The surface of lysozyme covered by this antibody Fv comprised a loop rich in small residues, a second loop running into a helix and carrying both basic and nonpolar side chains, and the end of a helix near the N-terminus.

Target sequence: MQLGPKGEALIKKWEGYSKDLGDGRVQAYPDPATGGAPWTIGWGSTGADIRKGTIWTREKAQARFTAHVGEFAAQVSKLLATTPTTQNQFDAMVSLAYNVGATNFAASTLLRKHRARDYAGAAGEFSRWNKAAGRVMAGLTKRRADEAKLYGTKS

Starting Fv: VH: EVQLVQSGAEVKKPGESLKISCKGSGYTDTKNVIGWVRQMPGKGLEWMGIIDPESSHTRYSPSFQGQVTISADKSITTAYLQWSSLKASDTAMYYCARVFTFYYTSFFDLWGQGTLVTVSS VL: DIVMTQTPLSSPVTLGQPASISCRSSQSLVNPFGDEILSWLQQRPGQPPRLLIYEADVRDSGVPDRFSGSGAGTDFTLKISRVEAEDVGVYYCMQFFFYPVTFGGGTKVEIK

Here is the predicted structure of the unmutated complex.
Amino acid sequence: MQLGPKGEALIKKWEGYSKDLGDGRVQAYPDPATGGAPWTIGWGSTGADIRKGTIWTREKAQARFTAHVGEFAAQVSKLLATTPTTQNQFDAMVSLAYNVGATNFAASTLLRKHRARDYAGAAGEFSRWNKAAGRVMAGLTKRRADEAKLYGTKS
Amino acid sequence: EVQLVQSGAEVKKPGESLKISCKGSGYTDTKNVIGWVRQMPGKGLEWMGIIDPESSHTRYSPSFQGQVTISADKSITTAYLQWSSLKASDTAMYYCARVFTFYYTSFFDLWGQGTLVTVSS
Amino acid sequence: DIVMTQTPLSSPVTLGQPASISCRSSQSLVNPFGDEILSWLQQRPGQPPRLLIYEADVRDSGVPDRFSGSGAGTDFTLKISRVEAEDVGVYYCMQFFFYPVTFGGGTKVEIK
């Protein structure tokens, strides 16, 4: 399976989009904690090629996002194997995996319940992924609620 | 158990240099940003600046830019605050604190015990 | 710079009675996702500051449930439902949403 438009929109919502220059280009912005590095651009892109003053076209930002999210979509698809999965369910699980990492998603009770076709149980597992470094974060609680809602929405 | 352990109290004269330290211990997380906060006697808290030990990137409060140097040695999980020439008005308690960051949320989640610096003529 | 204004400056309280501390920011501390980016610190006499509350209303680990935070936008409140002797100290609000990082002036809670 591949990520659908709802999954893309959901991930972009929660990853944000960096400083728009008003002409379709975007500029790297600093880490709020440091006021500097690491620099971020587009929909959460980081890397050695991104530094103060880096400017991307919207097309480049989209291409980098598509490649990165595509890796997560491929990993989730492999983990699902032949399990009956709606596009909305898939998109929600890719969004979760993108945020918590493919290894954590692979080991999750959510995935186990989904593969057992316990879709209601799997939907309830999203809210458990609301911590960063042991702390409950309001942003994660809200993101998990959006993902659970998408997961439970009939396509 | 994670702790920030600061160097001991200092008694100095105006014009002398000083470098105080803040060392992380316990479960090491050398990626955490460290901030420095001043508390003058009987006064509130003032943010001085932060450093990312991984990149050595620093950010200073405008009030302290050019007045102090913030540095780090990630190999020993230590951040430093340094004056080239102390003034009597630098007499204060100095705290280091670990920055917790998640998306748009940042706060100081762990504080050192403080280093009292006394500068008297 | 974001100005953080705390009231009262001093809050003498009878043991077992509630205390309420107000913090007002000069600009909204709400991020694009609707989270309130405000922290509360406690400084007991002779001790370093300690995190009590983050994101306006979330207690940090080990903080007793008699402490609660609330508020939205520019107006925030820290409440202690029943003040105990160990709650004596100075309480600071803090914002780390904008640079420079700024603190409230502090509120001294003391037993009368």

All structures and outcomes were computed, so each verdict reflects a predicted interface and not a measured affinity. Binder residues carry the prefix H: or L: for the heavy or light chain, target residues have none, and numbering is sequential along each chain.

In the starting model, CDR-H2 and CDR-L3 met the Asp31–Pro38 loop, CDR-H3 and CDR-L2 gathered around Ala132–Leu140, and CDR-L1 reached Trp14 and Lys142. Each mutant was built on, and compared with, the best design so far, termed the reference.

## Mutant 1

The bottom line on H:F100M was much poorer predicted binding. In CDR-H3, H:Phe100 had rested against Ala132, Arg135 and Met137, whereas the mutant could not be placed reliably on the target. A flexible methionine probably could not reproduce the fit of the flat ring.

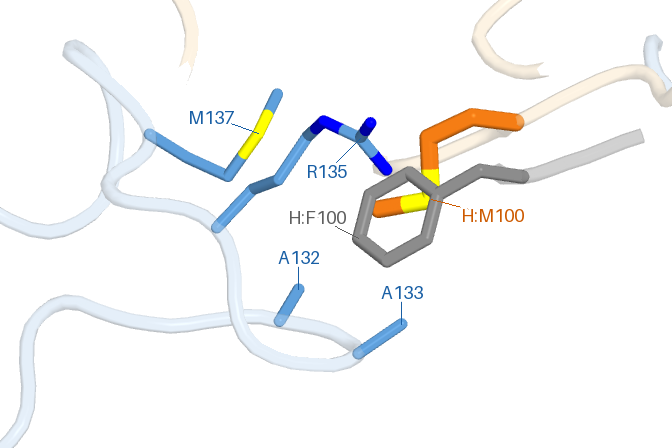
H:F100M beside Ala132, Arg135 and Met137, with the old side chain in gray, the new one in orange and target residues in blue. The close-ups each come from a single predicted structure, whose polar contacts are dashed; the description keeps to bonds found in a majority of the models.

## Mutant 2

L:F33Y was classified as enhancing predicted affinity and became the reference. This CDR-L1 residue kept its packing against Trp14 and the hydrogen bond from its backbone to Lys142. The added hydroxyl bonded to the Trp14 backbone, which plausibly explained the gain.

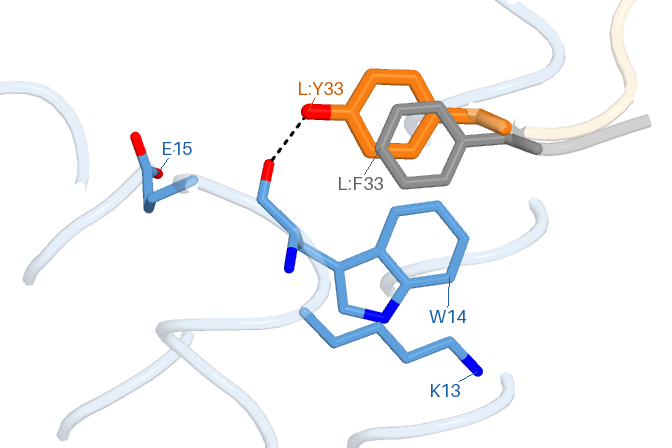
L:F33Y with Lys13, Trp14 and Glu15.

## Mutant 3

With H:D52H + H:F100Y + L:Y99V, the modelled association deteriorated sharply, and no dependable pose emerged. H:Asp52 had contacted Thr34, H:Phe100 had adjoined Arg135 and Met137, and L:Tyr99 had packed against Thr34 and Gly35 while bonding to the backbone from Pro32 to Gly35. Both target loops were involved, so no single cause could be assigned.

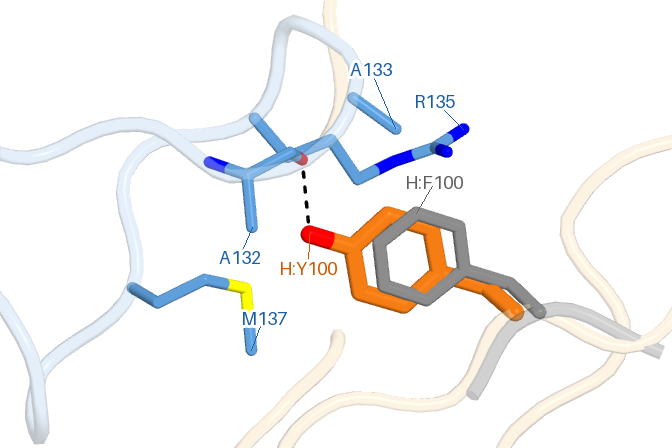
H:F100Y with Ala132, Arg135 and Met137.

## Mutant 4

For H:F102H + H:S106N, the prediction was far poorer binding, without a trustworthy complex. H:Phe102 had occupied a nonpolar patch of Ala132, Met137 and Leu140, while H:Ser106 had grazed Pro32 and Ala33. Added polarity at the patch or added bulk beside the loop might have been responsible, but the pair left this unresolved.

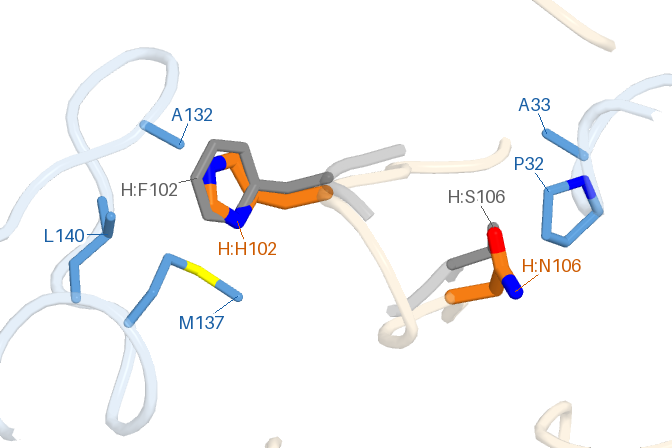
H:F102H + H:S106N with Pro32, Ala33, Ala132, Met137 and Leu140.

## Mutant 5

H:F102Y + H:Y104M + L:E55W was computed to be strongly affinity-reducing, and its placement was uncertain. In the reference, H:Phe102 lay on the nonpolar patch, H:Tyr104 leaned on Tyr17, and L:Glu55 bonded to the Ala138 backbone. A bulky tryptophan was unlikely to preserve that bond, although its effect was not isolated.

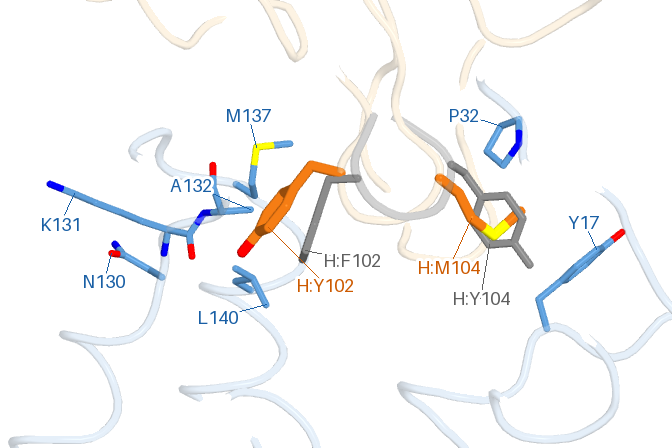
H:F102Y + H:Y104M laid onto the earlier design's pose, with Tyr17, Ala132, Met137 and Leu140.

## Mutant 6

With H:T101M + H:T105D + L:D60E, predicted association worsened greatly, leaving no credible pose. The original residues had contacted Ala33, Met137 and Arg135, respectively, the last through a salt bridge. A carboxylate beside nonpolar Met137 was one plausible liability, and crowding at Ala33 another.

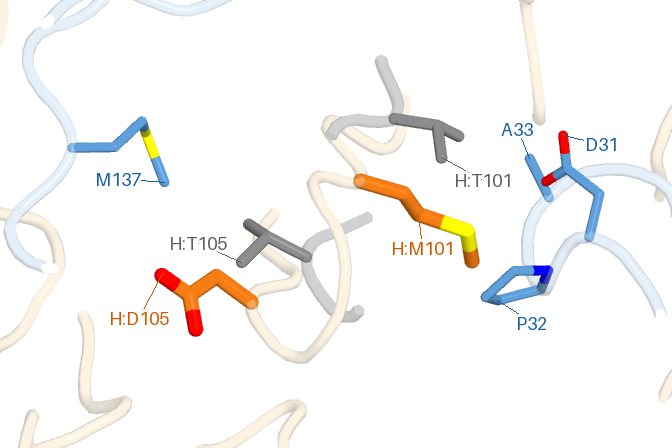
H:T101M + H:T105D with Pro32, Ala33 and Met137.

## Mutant 7

The net result of H:K31R was essentially unaffected predicted binding, and the reference stood. In CDR-H1, H:Lys31 had made no persistent contact, whereas arginine formed a salt bridge with target Asp31. The cost of desolvating the charges may have offset their attraction.

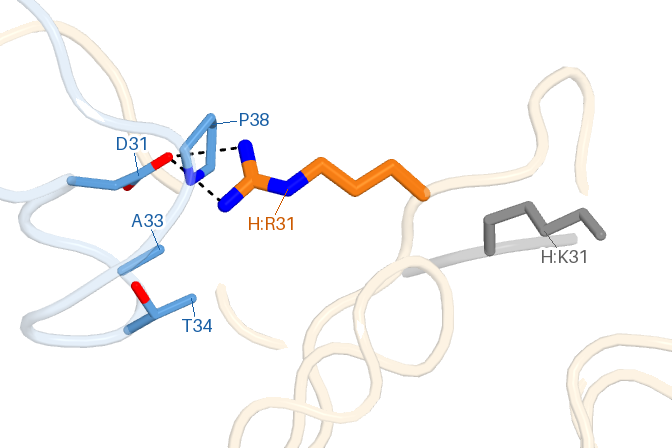
H:K31R with target Asp31, Ala33, Thr34 and Pro38.

## Mutant 8

H:Y103G + L:Y99F was classed as affinity-enhancing in the prediction and was carried forward. H:Tyr103, bonded to target Asn99 and Arg143 in the starting model, made only glancing contacts in the reference, and glycine merely brushed Pro32. L:Phe99 gave up the tyrosine's hydrogen bonds but stayed against Thr34 and Gly35, suggesting that the hydroxyl was dispensable. Elsewhere, L:Tyr33 gained a bond to the Lys13 backbone. Neither substitution could be credited alone.

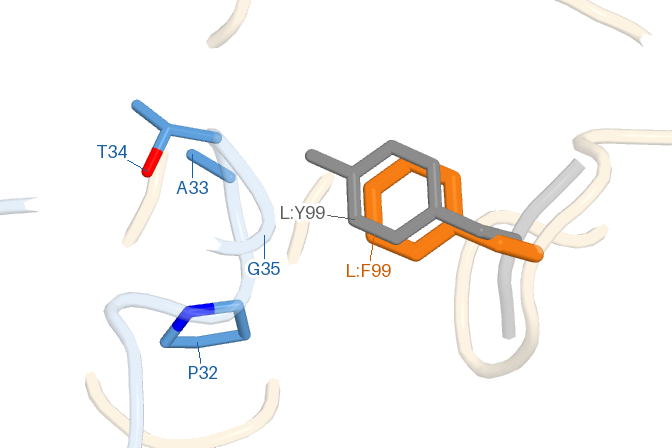
L:Y99F with Pro32, Ala33, Thr34 and Gly35.

## Mutant 9

With H:H57Y + H:Y104M, modelled association seemed to hold, and the pair was not retained. H:His57 had skimmed Ala37, whereas the larger tyrosine lay across Thr34, Gly36 and Ala37. Position H:104 remained in marginal contact with Pro32. H:Val99 gained packing against Ala33, but L:Tyr33 lost its bond to Lys13, so gains and losses may have cancelled.

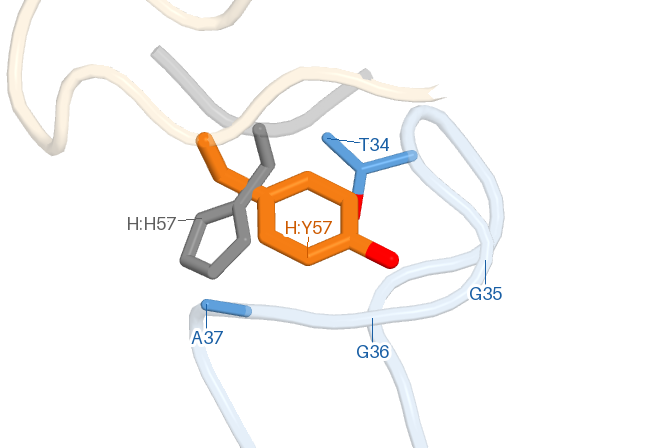
H:H57Y with Thr34, Gly35, Gly36 and Ala37.

## Mutant 10

The verdict on H:I50S + H:F100D + H:S106Y was much weaker predicted binding, with no reliable geometry. Serine shortened a side chain that had met Thr34, aspartate removed the ring beside Arg135 and Met137, and tyrosine added bulk near Pro32 and Ala33. Lost nonpolar packing and crowding were both possible causes.

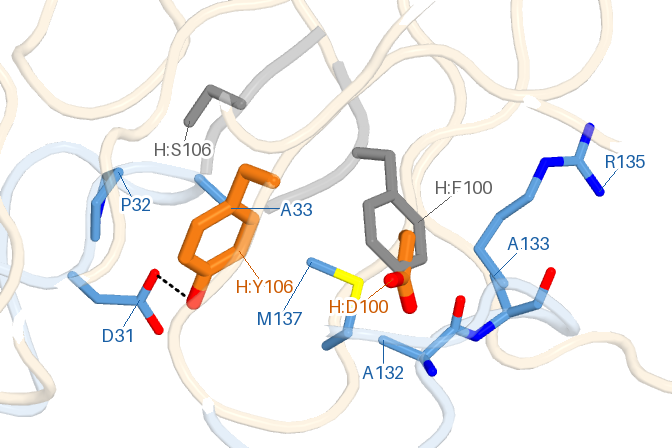
H:F100D + H:S106Y with Pro32, Ala33, Ala132, Arg135 and Met137.

## Mutant 11

H:K31R + H:H57Y + L:V58L was predicted to be affinity-enhancing and became the reference. H:Arg31 again paired with Asp31, and H:Tyr57 again covered Thr34, Gly36 and Ala37. L:Leu58 added a faint contact with Ala138 to the valine's with Val136, while H:Val99 and H:Thr101 gained packing against Ala33 and Pro32, respectively. Both heavy-chain substitutions had appeared in neutral mutants, so the gain could have reflected their combination, the leucine or the retention of H:Tyr104.

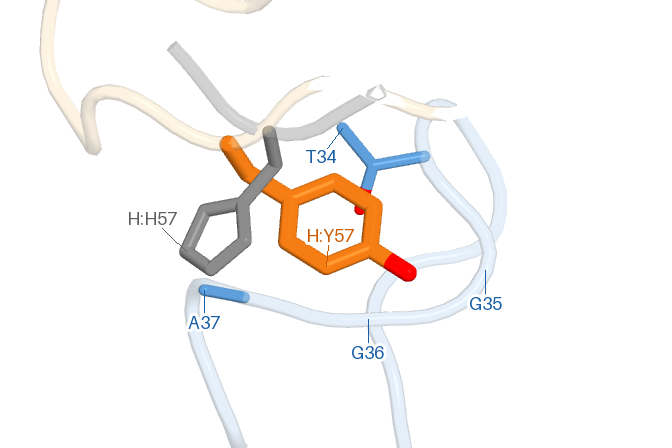
H:H57Y beside the target segment from Thr34 to Ala37.

## Mutant 12

With H:E54D, predicted association appeared unchanged, and the reference was kept. Neither acid made a lasting target contact from this CDR-H2 position, so shortening the side chain presumably mattered little.

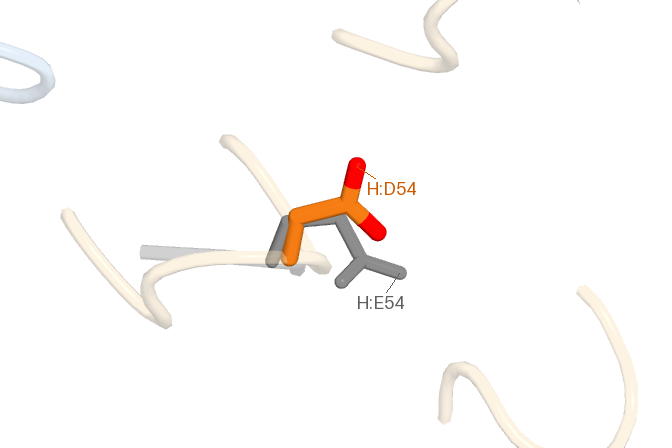
H:E54D, with no target residue near enough to be drawn.

## Mutant 13

The outcome of L:D35L + L:D60E + L:F99L was poorer predicted binding. L:Leu35 packed against Ala138 and Lys142 but lacked the aspartate's salt bridge to that lysine, and L:Leu99 scarcely reached Thr34 and Gly35, which the ring had covered. L:Glu60 preserved the bridge to Arg135, and H:Arg98 no longer lay near that like charge. The two leucines were therefore the likelier causes.

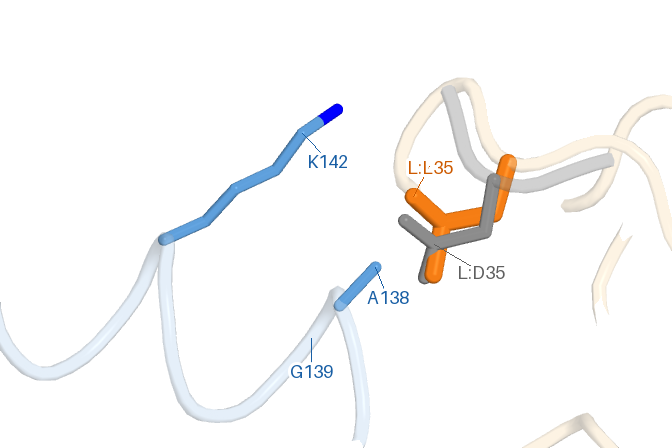
L:D35L with Ala138, Gly139 and Lys142.

## Mutant 14

H:S55N was classified as neutral for predicted affinity and was not adopted. In CDR-H2, H:Ser55 had no stable contact, and asparagine only just reached Ala37 and Pro38, apparently too lightly to matter.

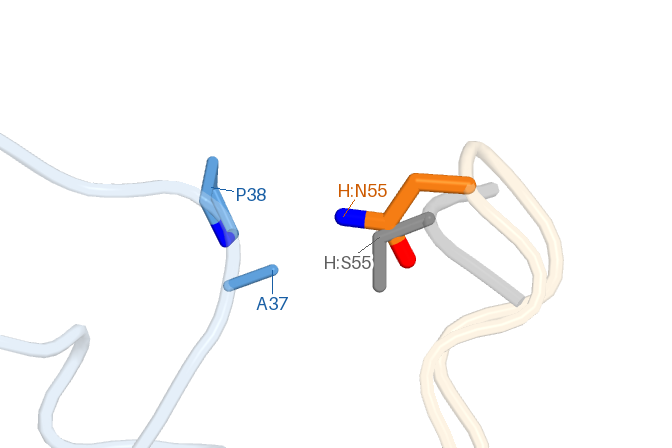
H:S55N with Ala37 and Pro38.

## Mutant 15

With H:R31Y + L:G34M + L:L58E, computed association deteriorated greatly. H:Tyr31 lost the bridge to Asp31, L:Met34 kept the glycine's backbone bond to Lys142, and L:Glu58 grazed Val136 but no longer Ala138. H:Thr101 lost its packing against Pro32, although H:Asp52 and H:Tyr57 gained some on the same loop. These contacts did not readily explain so large a decline, and strain from replacing a loop glycine may have contributed.

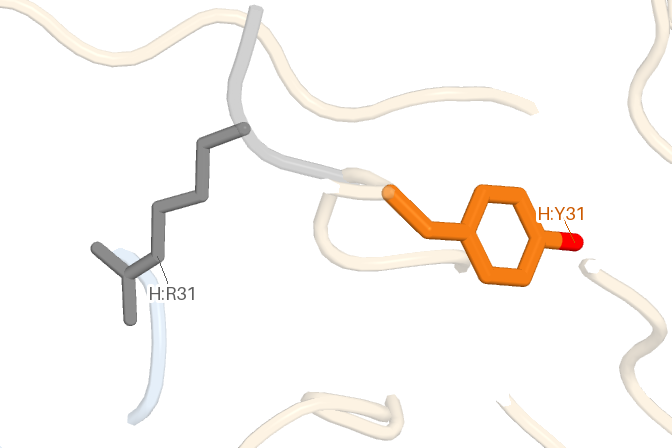
H:R31Y, with the old binder laid onto the new pose and no target residue near enough to be drawn.

## Mutant 16

For H:F102H + L:Y33L + L:L58N, the conclusion was weaker predicted binding. H:His102 maintained the contacts with Ala132, Met137 and Leu140. L:Leu33 still met Trp14 but lost the hydrogen bonds to Lys13 and Lys142. L:Asn58 lost a slight contact with Ala138, while L:Glu55 gained packing against Met137. Removal of the tyrosine seemed the likeliest cause, though it was not tested alone.

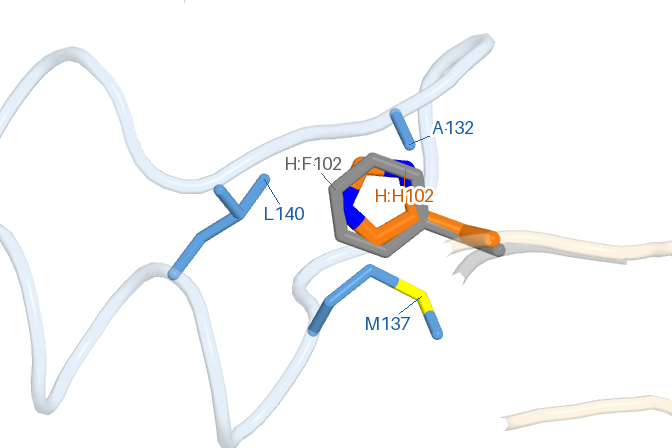
H:F102H with Ala132, Met137 and Leu140.

## Mutant 17

H:S55N + H:F102H + L:I37V was computed to be affinity-enhancing and became the reference. H:Asn55 brushed Ala37 and Pro38, H:His102 kept the phenylalanine's packing, and neither side chain at L:37 had a steady target contact. L:Asp35 gained a bond to the Gly139 backbone as L:Tyr33 lost its bond to Lys13, perhaps reflecting a small adjustment of CDR-L1. The source of the gain was unresolved, but histidine was tolerated here, which shifted suspicion in mutant 4 toward H:S106N.

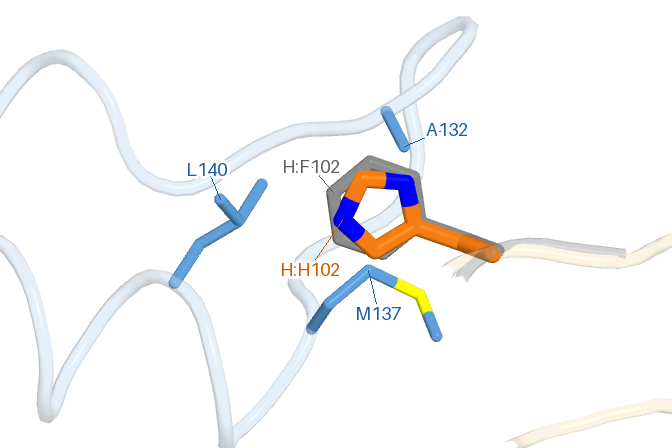
H:F102H beside Ala132, Met137 and Leu140.

## The final design and the target's preferences

Mutant 17 was the best design overall, with a confidently modelled interface and far better predicted binding than the start. It carried H:K31R + H:S55N + H:H57Y + H:F102H + H:Y103G + L:F33Y + L:I37V + L:V58L + L:Y99F.

Final Fv: VH: EVQLVQSGAEVKKPGESLKISCKGSGYTDTRNVIGWVRQMPGKGLEWMGIIDPENSYTRYSPSFQGQVTISADKSITTAYLQWSSLKASDTAMYYCARVFTHGYTSFFDLWGQGTLVTVSS VL: DIVMTQTPLSSPVTLGQPASISCRSSQSLVNPYGDEVLSWLQQRPGQPPRLLIYEADLRDSGVPDRFSGSGAGTDFTLKISRVEAEDVGVYYCMQFFFFPVTFGGGTKVEIK

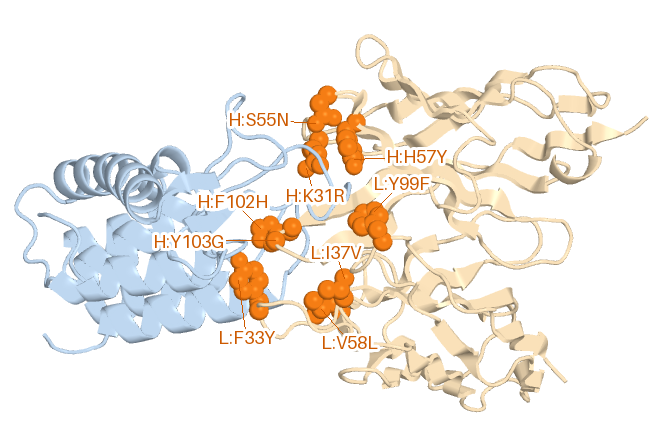
The final complex, with the target in pale blue, the binder in pale orange and side chains that differ from the start as orange spheres.

The predictions favored rings against the target's nonpolar surfaces and acids opposite its basic residues. Around Ala132 and Met137, this meant phenylalanine at H:100, phenylalanine or histidine at H:102, and an uncharged threonine at H:105. Arg135 was held by H:Asp109 and L:Asp60 and flanked by H:Phe107 and L:Tyr54, while L:Asp35 paired with Lys142 and L:Glu55 bonded to the Ala138 backbone. At Trp14, the preference was for tyrosine at L:33, the only gain traced to a single substitution.

Along the Asp31–Pro38 loop, the favored combination placed aromatic rings at H:57 and L:99, arginine at H:31 and a small serine at H:106. Added contacts did not always help, and H:103 needed no side chain.

The clearest change to avoid was replacement of H:Phe100, since every mutant lacking it was predicted to bind far worse. Less directly, because the substitutions came in groups, the predictions also disfavored bulk at H:106 or L:34, aliphatic residues at L:33 or L:99, a charge beside Met137, and loss of the acid facing Lys142.